A binder at this site on a bacterial DUF559 domain-containing protein had to satisfy two kinds of chemistry at once: a helix and neighbouring loop offering aromatic and aliphatic surface, and a border of acidic and basic side chains that are costly to bury without partners.

The target sequence: MKSELERRFLQHLYETGRRLPDQAQPLLPDYPARPDFYYEEARACVFCDGPVHDQPEVRAEDDRVRGDLRDLGYRMIVIRYDQDLEEQTQKYADVFG

The starting binder, a nanobody numbered sequentially along its chain: QVQLQESGGGLVQAGGSLRLSCAASGTTFRIIAMGWYRQAPGKEREFVAAISRKGLTLYADSVKGRFTISRDNAKNTVYLQMNSLKPEDTAVYYCAVTVEDDDDGGLYRYWGQGTQVTVSS

Predicted starting complex, target first:
Amino acid sequence: MKSELERRFLQHLYETGRRLPDQAQPLLPDYPARPDFYYEEARACVFCDGPVHDQPEVRAEDDRVRGDLRDLGYRMIVIRYDQDLEEQTQKYADVFG
Amino acid sequence: QVQLQESGGGLVQAGGSLRLSCAASGTTFRIIAMGWYRQAPGKEREFVAAISRKGLTLYADSVKGRFTISRDNAKNTVYLQMNSLKPEDTAVYYCAVTVEDDDDGGLYRYWGQGTQVTVSS
């Protein structure tokens, strides 16, 4: 089930003429994690972080998982609930367009 | 240049169904997203549904569970199956696609001319 942030993110990408992800919550072949979205050509994982991700224990686990994914060659994109969607998506024009 | 042709609109009784189609034609391009907007008289155009190149879908809350978007990549065509129609679904429905141009890699948005859907009680 997609969160409201995930829905807002996808709708923003479509409405601004950007690339939509190839998959939602895919099981990655080489790591036991499911990013919220995945772009195949860029090998980019997207995580939509709501307020729970501000908790220290969750941040520590996020840092571990996302570090492991970077070590495997994945690009890591974090979309936060408390920042402007256009500003965040503009930073990754090579992935989103 | 991409041209879009919507079809499938019409008059239907509340509770009924319609299926909209939008076919893209033109020069060589890759369609990366296809979707639908609608506009009722006197209202702003609003997002309805979209589908990614690989089939990931999203819907406006007002249509989720009643409308289904799908695409046929071989025909460059997007469909909107509209079930359990309500009078408030009455609007002109516009197809909107995002393409990647083969020559410059840029992303471009194209719009159809619209097809009328009228839902009567």
């Amino acid at each position: 089930m997609k969160s409201e942030l995930e829905r807002r993110f996808l709708q923003h990408l479509y409405e601004t003429g950007r690339r939509l992800p190839d998959q939602a919550q895919p099981l990655l072949p080489d790591y036991p994690a499911r990013p919220d979205f995945y772009y195949e050509e860029a090998r980019a994982c997207v995580f939509c972080d709501g307020p729970v991700h501000d908790q220290p224990e969750v941040r520590a686990e996020d840092d571990r998982v996302r570090g492991d994914l970077r070590d495997l060659g994945y690009r890591m994109i974090v979309i936060r609930y408390d920042q402007d969607l256009e500003e965040q998506t503009q930073k990754y024009a090579d992935v989103f367009g | 240049q991409v041209q879009l042709q919507e079809s499938g609109g019409g008059l239907v009784q509340a509770g009924g169904s319609l299926r909209l189609s939008c076919a893209a034609s033109g020069t060589t391009f890759r369609i990366i997203a296809m979707g639908w907007y609608r506009q009722a008289p006197g209202k702003e155009r609003e997002f309805v549904a979209a589908i990614s190149r690989k089939g990931l879908t999203l819907y406006a809350d007002s249509v989720k569970g009643r409308f289904t978007i799908s695409r046929d990549n071989a025909k460059n065509t997007v469909y909107l199956q509209m079930n359990s129609l309500k009078p408030e679904d009455t609007a002109v429905y516009y197809c909107a696609v995002t393409v990647e141009d083969d020559d410059d890699g840029g992303l471009y948005r194209y719009w159809g001319q619209g097809t009328q859907v009228t839902v009567s009680s």

Every structure and binding effect described here came from calculation, not experiment. Each round made substitutions in the best binder so far, the current lead, and was judged against it.

Round 1 introduced Leu56Tyr and Leu58Tyr in CDR2. Leu56 had rested against the target's Leu10, Pro21 and Phe37, and Leu58 against its Leu10 and Gln11. With both tyrosines introduced, binding was predicted to weaken sharply. No reliable pose emerged. The larger rings may not have fitted this mostly nonpolar patch, though neither was tested alone.

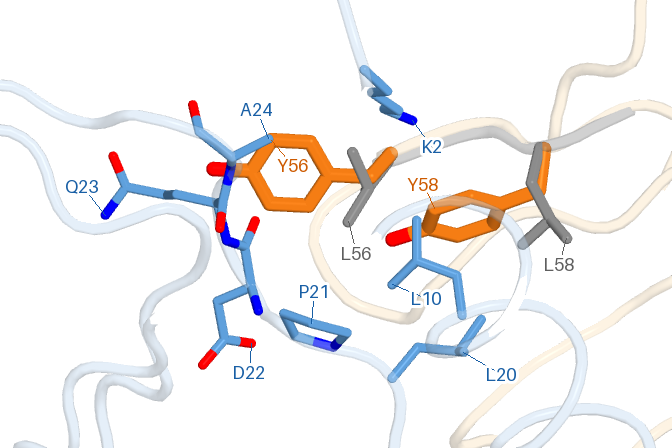
Leu56Tyr and Leu58Tyr overlaid on the earlier pose near target Leu10 and Pro21, with old side chains gray, new ones orange and target residues blue. The close-ups each come from a single predicted structure, whose polar contacts are dashed; the discussion ignores those that don't recur across predictions.

Round 2 paired Glu100Asp with Leu107Tyr in CDR3. Glu100 had formed a salt bridge with target Arg19, while Leu107 lay against target Arg18 and Arg19. The modelled variant plausibly bound much worse, and could not be placed with confidence. Aspartate keeps the charge but shortens the reach, and tyrosine adds bulk, so either could have disturbed the fit around Arg19.

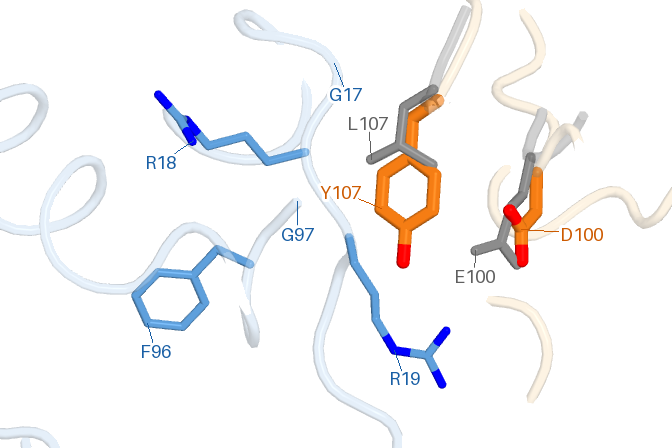
Glu100Asp and Leu107Tyr with target Arg18 and Arg19.

Round 3 tried Gly105Leu, at a CDR3 position that only grazed target Arg19. For predicted binding, the substitution was about neutral, and the lead was kept. Leucine made the same marginal contact, suggesting that it had room but little to bury against.

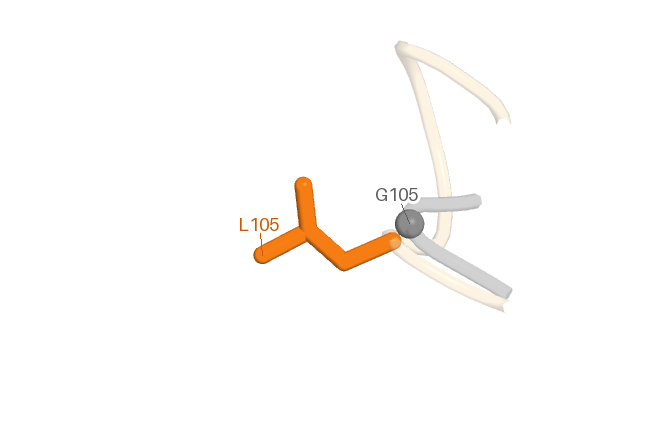
Gly105Leu, with no target residue near enough to be drawn.

Round 4 combined Arg30Asn and Met34Val in CDR1 with Leu58Ile and Glu100Trp. Arg30 and Glu100 had formed salt bridges with target Glu41 and Arg19, respectively; Met34 had brushed target Tyr14, and Leu58 had covered target Leu10 and Gln11. Computed binding strength seemed far lower than for the current lead, with no dependable pose. Removing the charged partners was a plausible cause, but the four changes could not be separated.

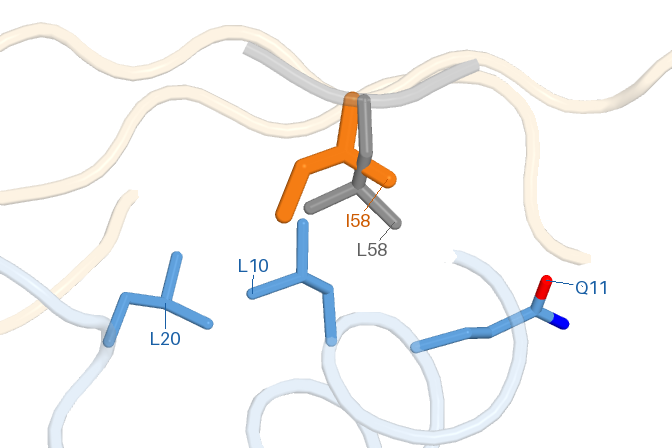
Leu58Ile overlaid on the earlier pose beside target Leu10, Gln11 and Leu20.

Round 5 brought Ser52Gly, Lys54Arg and Thr57Trp into CDR2 and Asp102Arg into CDR3. Ser52 had touched target Leu20 and hydrogen-bonded to the backbone of target Pro21. Lys54 had lain against target Asp22 and paired with target Glu40, Thr57 had bonded through its backbone to target Lys2, and Asp102 had no lasting contact. The predicted verdict was favorable, and this became the current lead.

Gly52 gave up the serine's hydrogen bond, Arg54 kept the salt bridge and lay more closely against Glu40, Trp57 kept the backbone bond, and Arg102 had no steady partner yet. Elsewhere, binder Arg53 gained a salt bridge to target Glu41, and binder Leu56 reached target Gln23 and Ala24. CDR2 may have settled more snugly, and added positive charge may have suited the acidic border, but no single substitution could be credited.

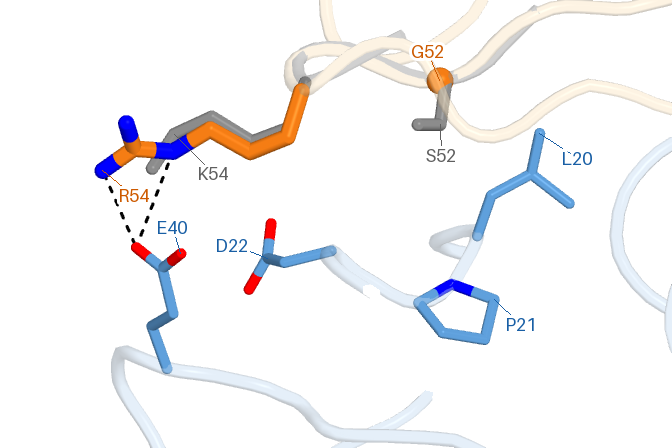
Ser52Gly and Lys54Arg with target Leu20, Pro21, Asp22 and Glu40.

Round 6 tested Arg54Gln with Glu100Tyr, replacing the binder's salt-bridge partners for target Glu40 and Arg19. With these introduced, binding was expected to weaken greatly. Gln54 still touched target Asp22 and hydrogen-bonded to Glu40, but Tyr100 scarcely met Arg19, and binder Arg53 lost target Glu41. Leaving Arg19 without its counter-charge may have been costly, although the pair did not isolate that effect.

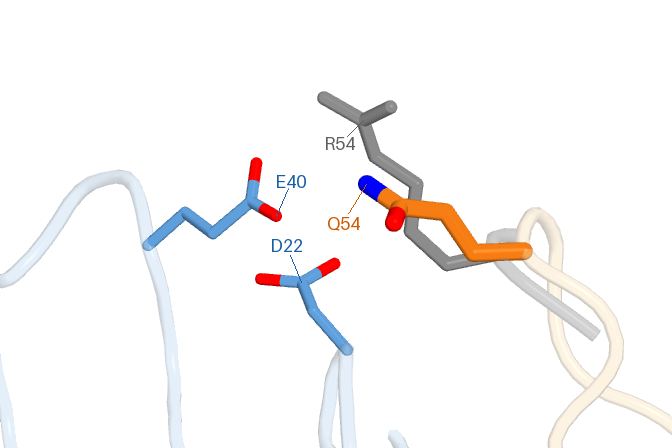
Arg54Gln beside target Asp22 and Glu40.

Round 7 made Tyr59Asn in CDR2 and Asp104Thr in CDR3, where neither original residue had held a steady contact. The modelled variant plausibly bound better and took over as the current lead. Asn59 only skimmed target Arg7, and Thr104 stayed unengaged. However, the binder's framework Asp61 gained a salt bridge to Arg7, and its Arg30 no longer sat close to the like-charged target Arg19. The benefit was probably indirect, through better placement of other charges.

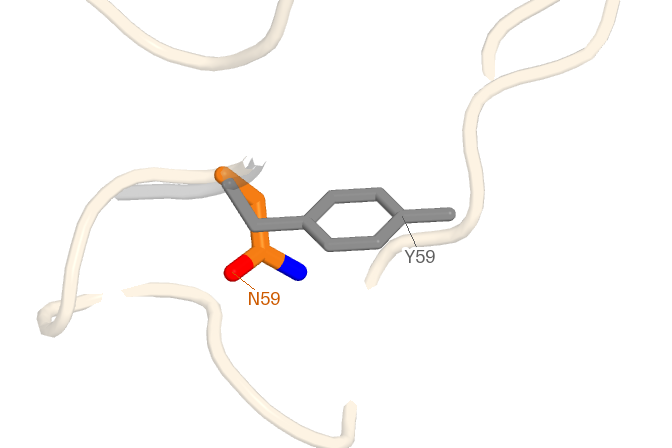
Tyr59Asn, with no target residue close enough to appear.

Round 8 made Leu56Phe alone. The leucine by then nestled among target Leu10, Pro21, Gln23, Ala24 and Phe37. For predicted binding, the substitution was strongly detrimental. Phenylalanine kept these neighbours except Gln23, but binder Trp57 lost its backbone bond to target Lys2, and binder Arg53 lost a salt bridge to target Glu40. The rigid ring probably nudged CDR2 out of position, so hydrophobicity alone seemed insufficient here.

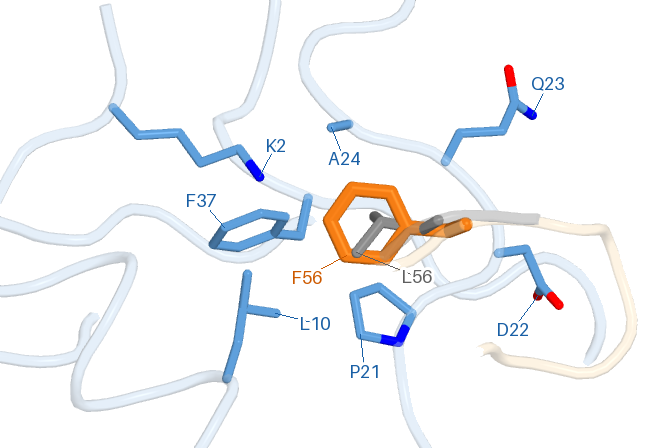
Leu56Phe among target Lys2, Leu10, Pro21, Gln23, Ala24 and Phe37.

Round 9 introduced Arg109Ser in CDR3. The arginine had leaned on target Tyr14 and hydrogen-bonded to its backbone. Computed binding strength seemed higher than for the current lead, so the serine was carried forward. It made only a faint contact with target Gly17, and the contacts did not explain the gain. Relief of crowding, or of the cost of partly burying a charge, was one possibility.

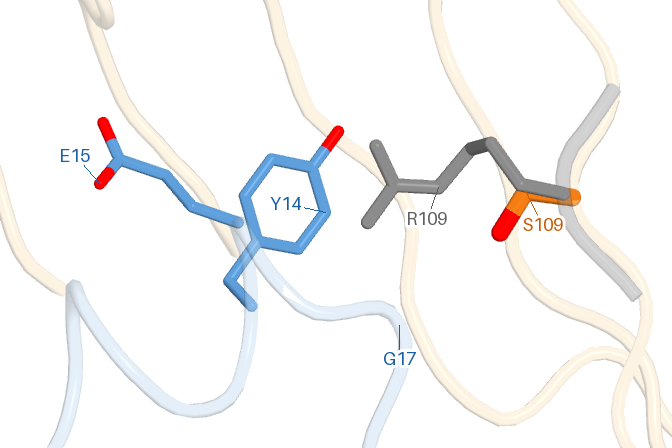
Arg109Ser near target Tyr14, Glu15 and Gly17.

Round 10 combined Met34Trp, Asn59Trp, Ala96Met and Thr98Leu. Met34, Asn59 and Thr98 had lightly touched target Tyr14, Arg7 and Gly17, respectively, while Ala96 in CDR3 had bonded through its backbone to Tyr14. The predicted verdict was very unfavorable, and no convincing complex formed. All four side chains grew, so crowding at the interface or within the nanobody was a likely cause.

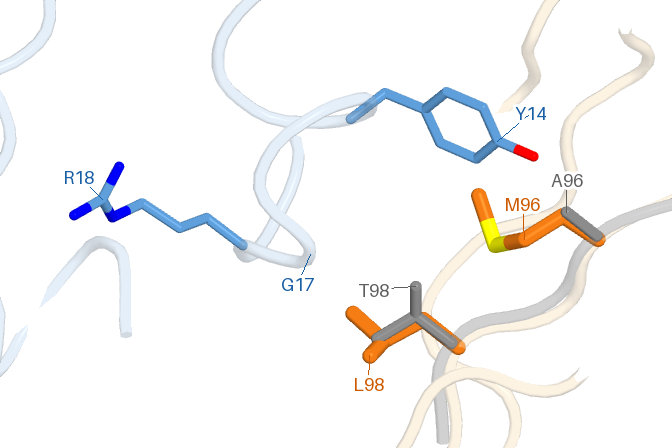
Ala96Met and Thr98Leu overlaid on the earlier pose near target Tyr14, Gly17 and Arg18.

Round 11 tried Ala96Trp alone, at the same backbone link to target Tyr14. With tryptophan introduced, binding was predicted to weaken severely, and the pose was again uncertain. A backbone hydrogen bond requires close approach, which alanine allowed and a bulky indole probably obstructed.

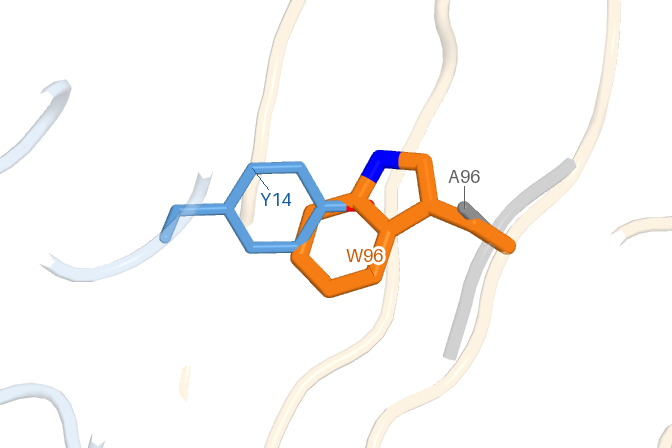
Ala96Trp overlaid on the earlier pose beside target Tyr14.

Round 12 made Gly52Ser, Leu56Val, Gly105Asn and Leu107Val. Gly52 had brushed target Leu20, and Leu56 had filled the patch that includes target Phe37. Gly105 by then had a backbone bond to target Arg19, and Leu107 lay against target Arg18 and Arg19. The modelled variant plausibly bound far worse.

Ser52 recovered its original contacts and Asn105 kept the backbone bond. But Val56 fell short of Phe37, Val107 only grazed target Gly17 and Arg19, and binder Arg53 lost target Glu40 and Glu41. Shortening both leucines probably left the interface underfilled, though neither change was isolated.

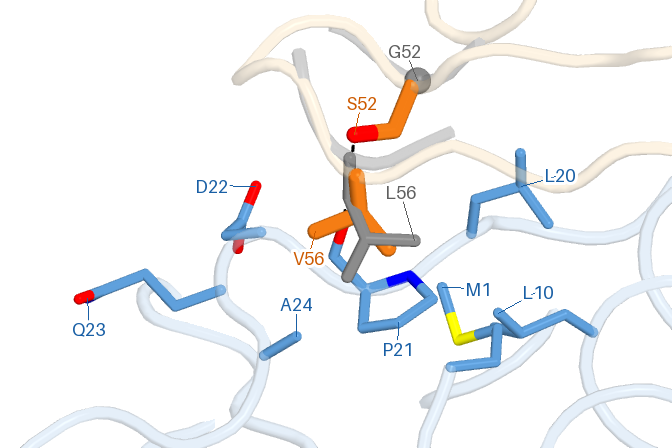
Gly52Ser and Leu56Val with target Leu10, Leu20, Pro21, Gln23 and Ala24.

Round 13 combined Leu107Ile with the reversions Asn59Tyr, Arg102Asp and Thr104Asp. Leu107 had covered target Arg18 and Arg19, Asn59 had skimmed target Arg7, Arg102 had by then paired with target Glu41, and Thr104 had no stable partner. For predicted binding, the set was highly detrimental. Tyr59 still skimmed Arg7, neither aspartate engaged the target, and Ile107 shifted to target Gly97. Binder Arg53 also lost target Glu40. Both the added negative charge and the lost packing against the arginines could have contributed.

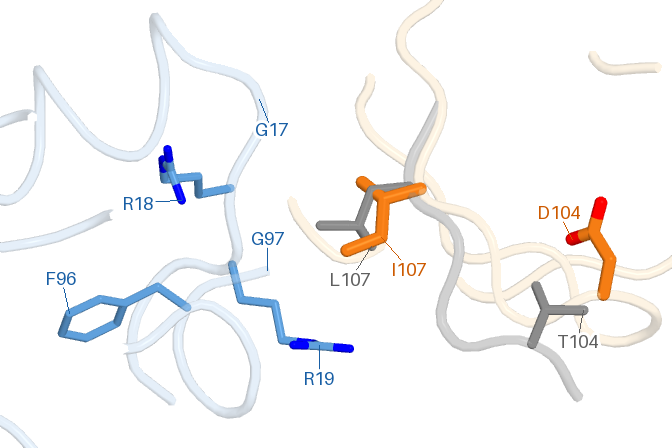
Leu107Ile and Thr104Asp with target Arg18, Arg19, Phe96 and Gly97.

Round 14 paired Ala33Glu in CDR1 with Ala50Tyr in CDR2. Both alanines had sat directly against target Tyr14. Computed binding strength seemed far below that of the current lead, and no trustworthy pose was found. Their methyl groups probably left just enough room for the target's ring, where a buried carboxylate or a second aromatic would fit poorly.

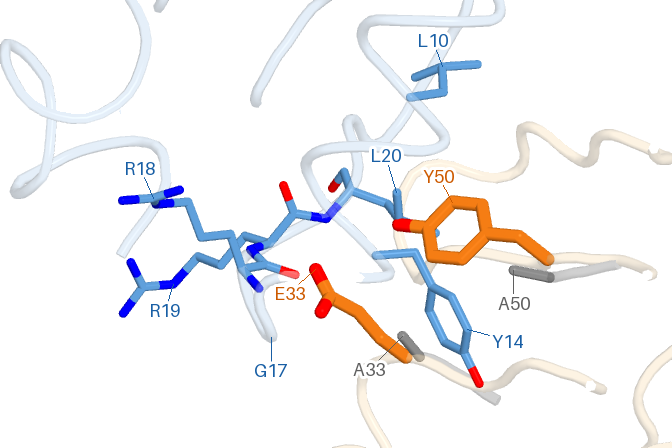
Ala33Glu and Ala50Tyr overlaid on the earlier pose near target Leu10, Tyr14 and Leu20.

Round 15 introduced Gly35Ile in CDR1, where the glycine backbone had hydrogen-bonded to target Tyr14. The predicted verdict was strongly unfavorable, with no well-defined binding mode. A branched side chain probably occupied the space that glycine had left for the tyrosine.

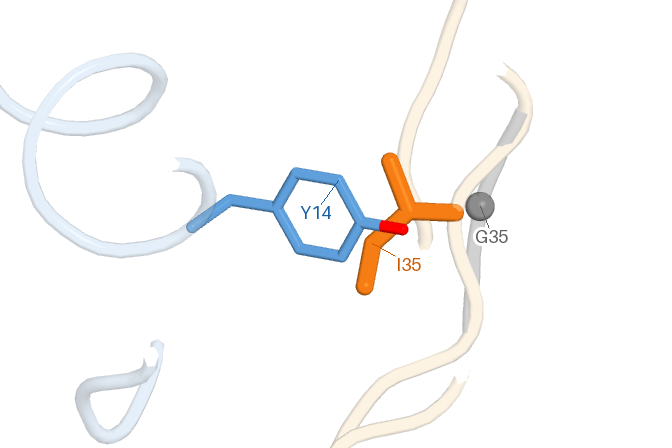
Gly35Ile overlaid on the earlier pose beside target Tyr14.

Round 16 tested Gly105Arg, at the binder's backbone bond to target Arg19. With arginine introduced, binding was expected to stay about the same, and the lead was retained. Arg105 kept that bond and gained a salt bridge to target Glu41, but also brought its charge close to Arg19. Attraction and repulsion may have cancelled, or the side chain may simply have mattered little, as with leucine earlier.

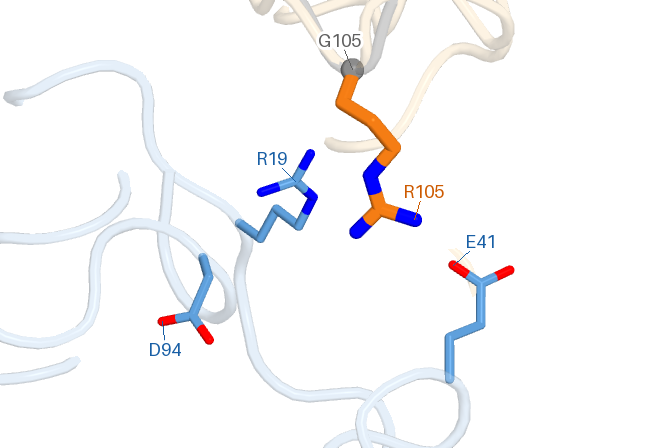
Gly105Arg with target Arg19, Glu41 and Asp94.

Round 17 made Arg54Phe. The arginine had rested against target Asp22 and paired with target Glu40. The modelled variant plausibly bound about as well, and the lead stood. Phe54 stayed against Asp22, but the salt bridge disappeared, as did those from binder Arg53 to target Glu40 and Glu41. These ion pairs may have been worth little, or the ring's packing may have compensated. That made Glu100Tyr the likelier cause of the loss in round 6, without proving it.

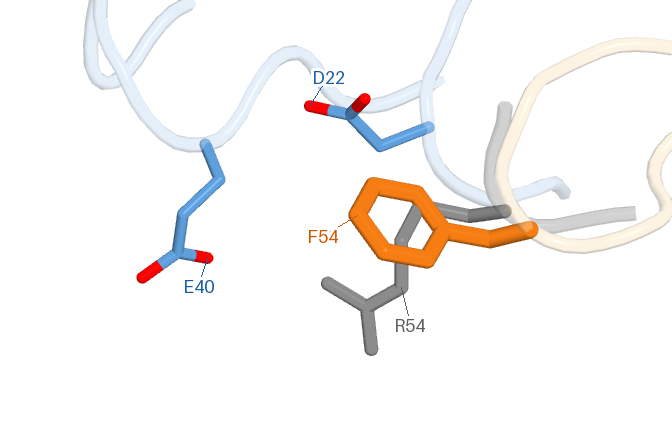
Arg54Phe beside target Asp22 and Glu40.

The best design overall was the lead from round 9, carrying Ser52Gly, Lys54Arg, Thr57Trp, Tyr59Asn, Asp102Arg, Asp104Thr and Arg109Ser. It was predicted to bind far better than the starting nanobody, with a confidently modelled interface.

Its sequence: QVQLQESGGGLVQAGGSLRLSCAASGTTFRIIAMGWYRQAPGKEREFVAAIGRRGLWLNADSVKGRFTISRDNAKNTVYLQMNSLKPEDTAVYYCAVTVEDRDTGGLYSYWGQGTQVTVSS

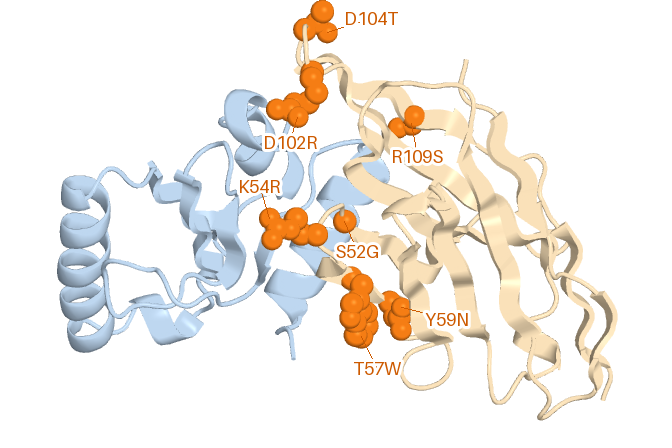
The whole final complex, with the target pale blue, the binder pale orange and side chains that differ from the start shown as orange spheres.

Above all, the predictions favored leaving room for target Tyr14. Small binder residues Ala33, Gly35, Ala50 and Ala96 surrounded it, alongside framework Tyr37 and Phe47, and Gly35 and Ala96 supplied backbone hydrogen bonds. They also favored leucine at binder position 56, against target Leu10, Pro21 and Phe37. Leucines at 58, against target Leu10 and Gln11, and 107, against target Arg18 and Arg19, appeared worth keeping, though they were changed only in combinations.

Around the border, the predictions favored binder Glu100 opposite target Arg19, binder Asp61 opposite target Arg7, and binder arginines 30, 53 and 102 toward the target's acidic Asp22, Glu40 and Glu41, although not every salt bridge was needed. Positions 54 and 105 tolerated quite different side chains, and serine was preferred to arginine at 109. The main things to avoid were added bulk around Tyr14, an aromatic at position 56 and, less certainly, shortening the leucines or removing Arg19's acidic partner.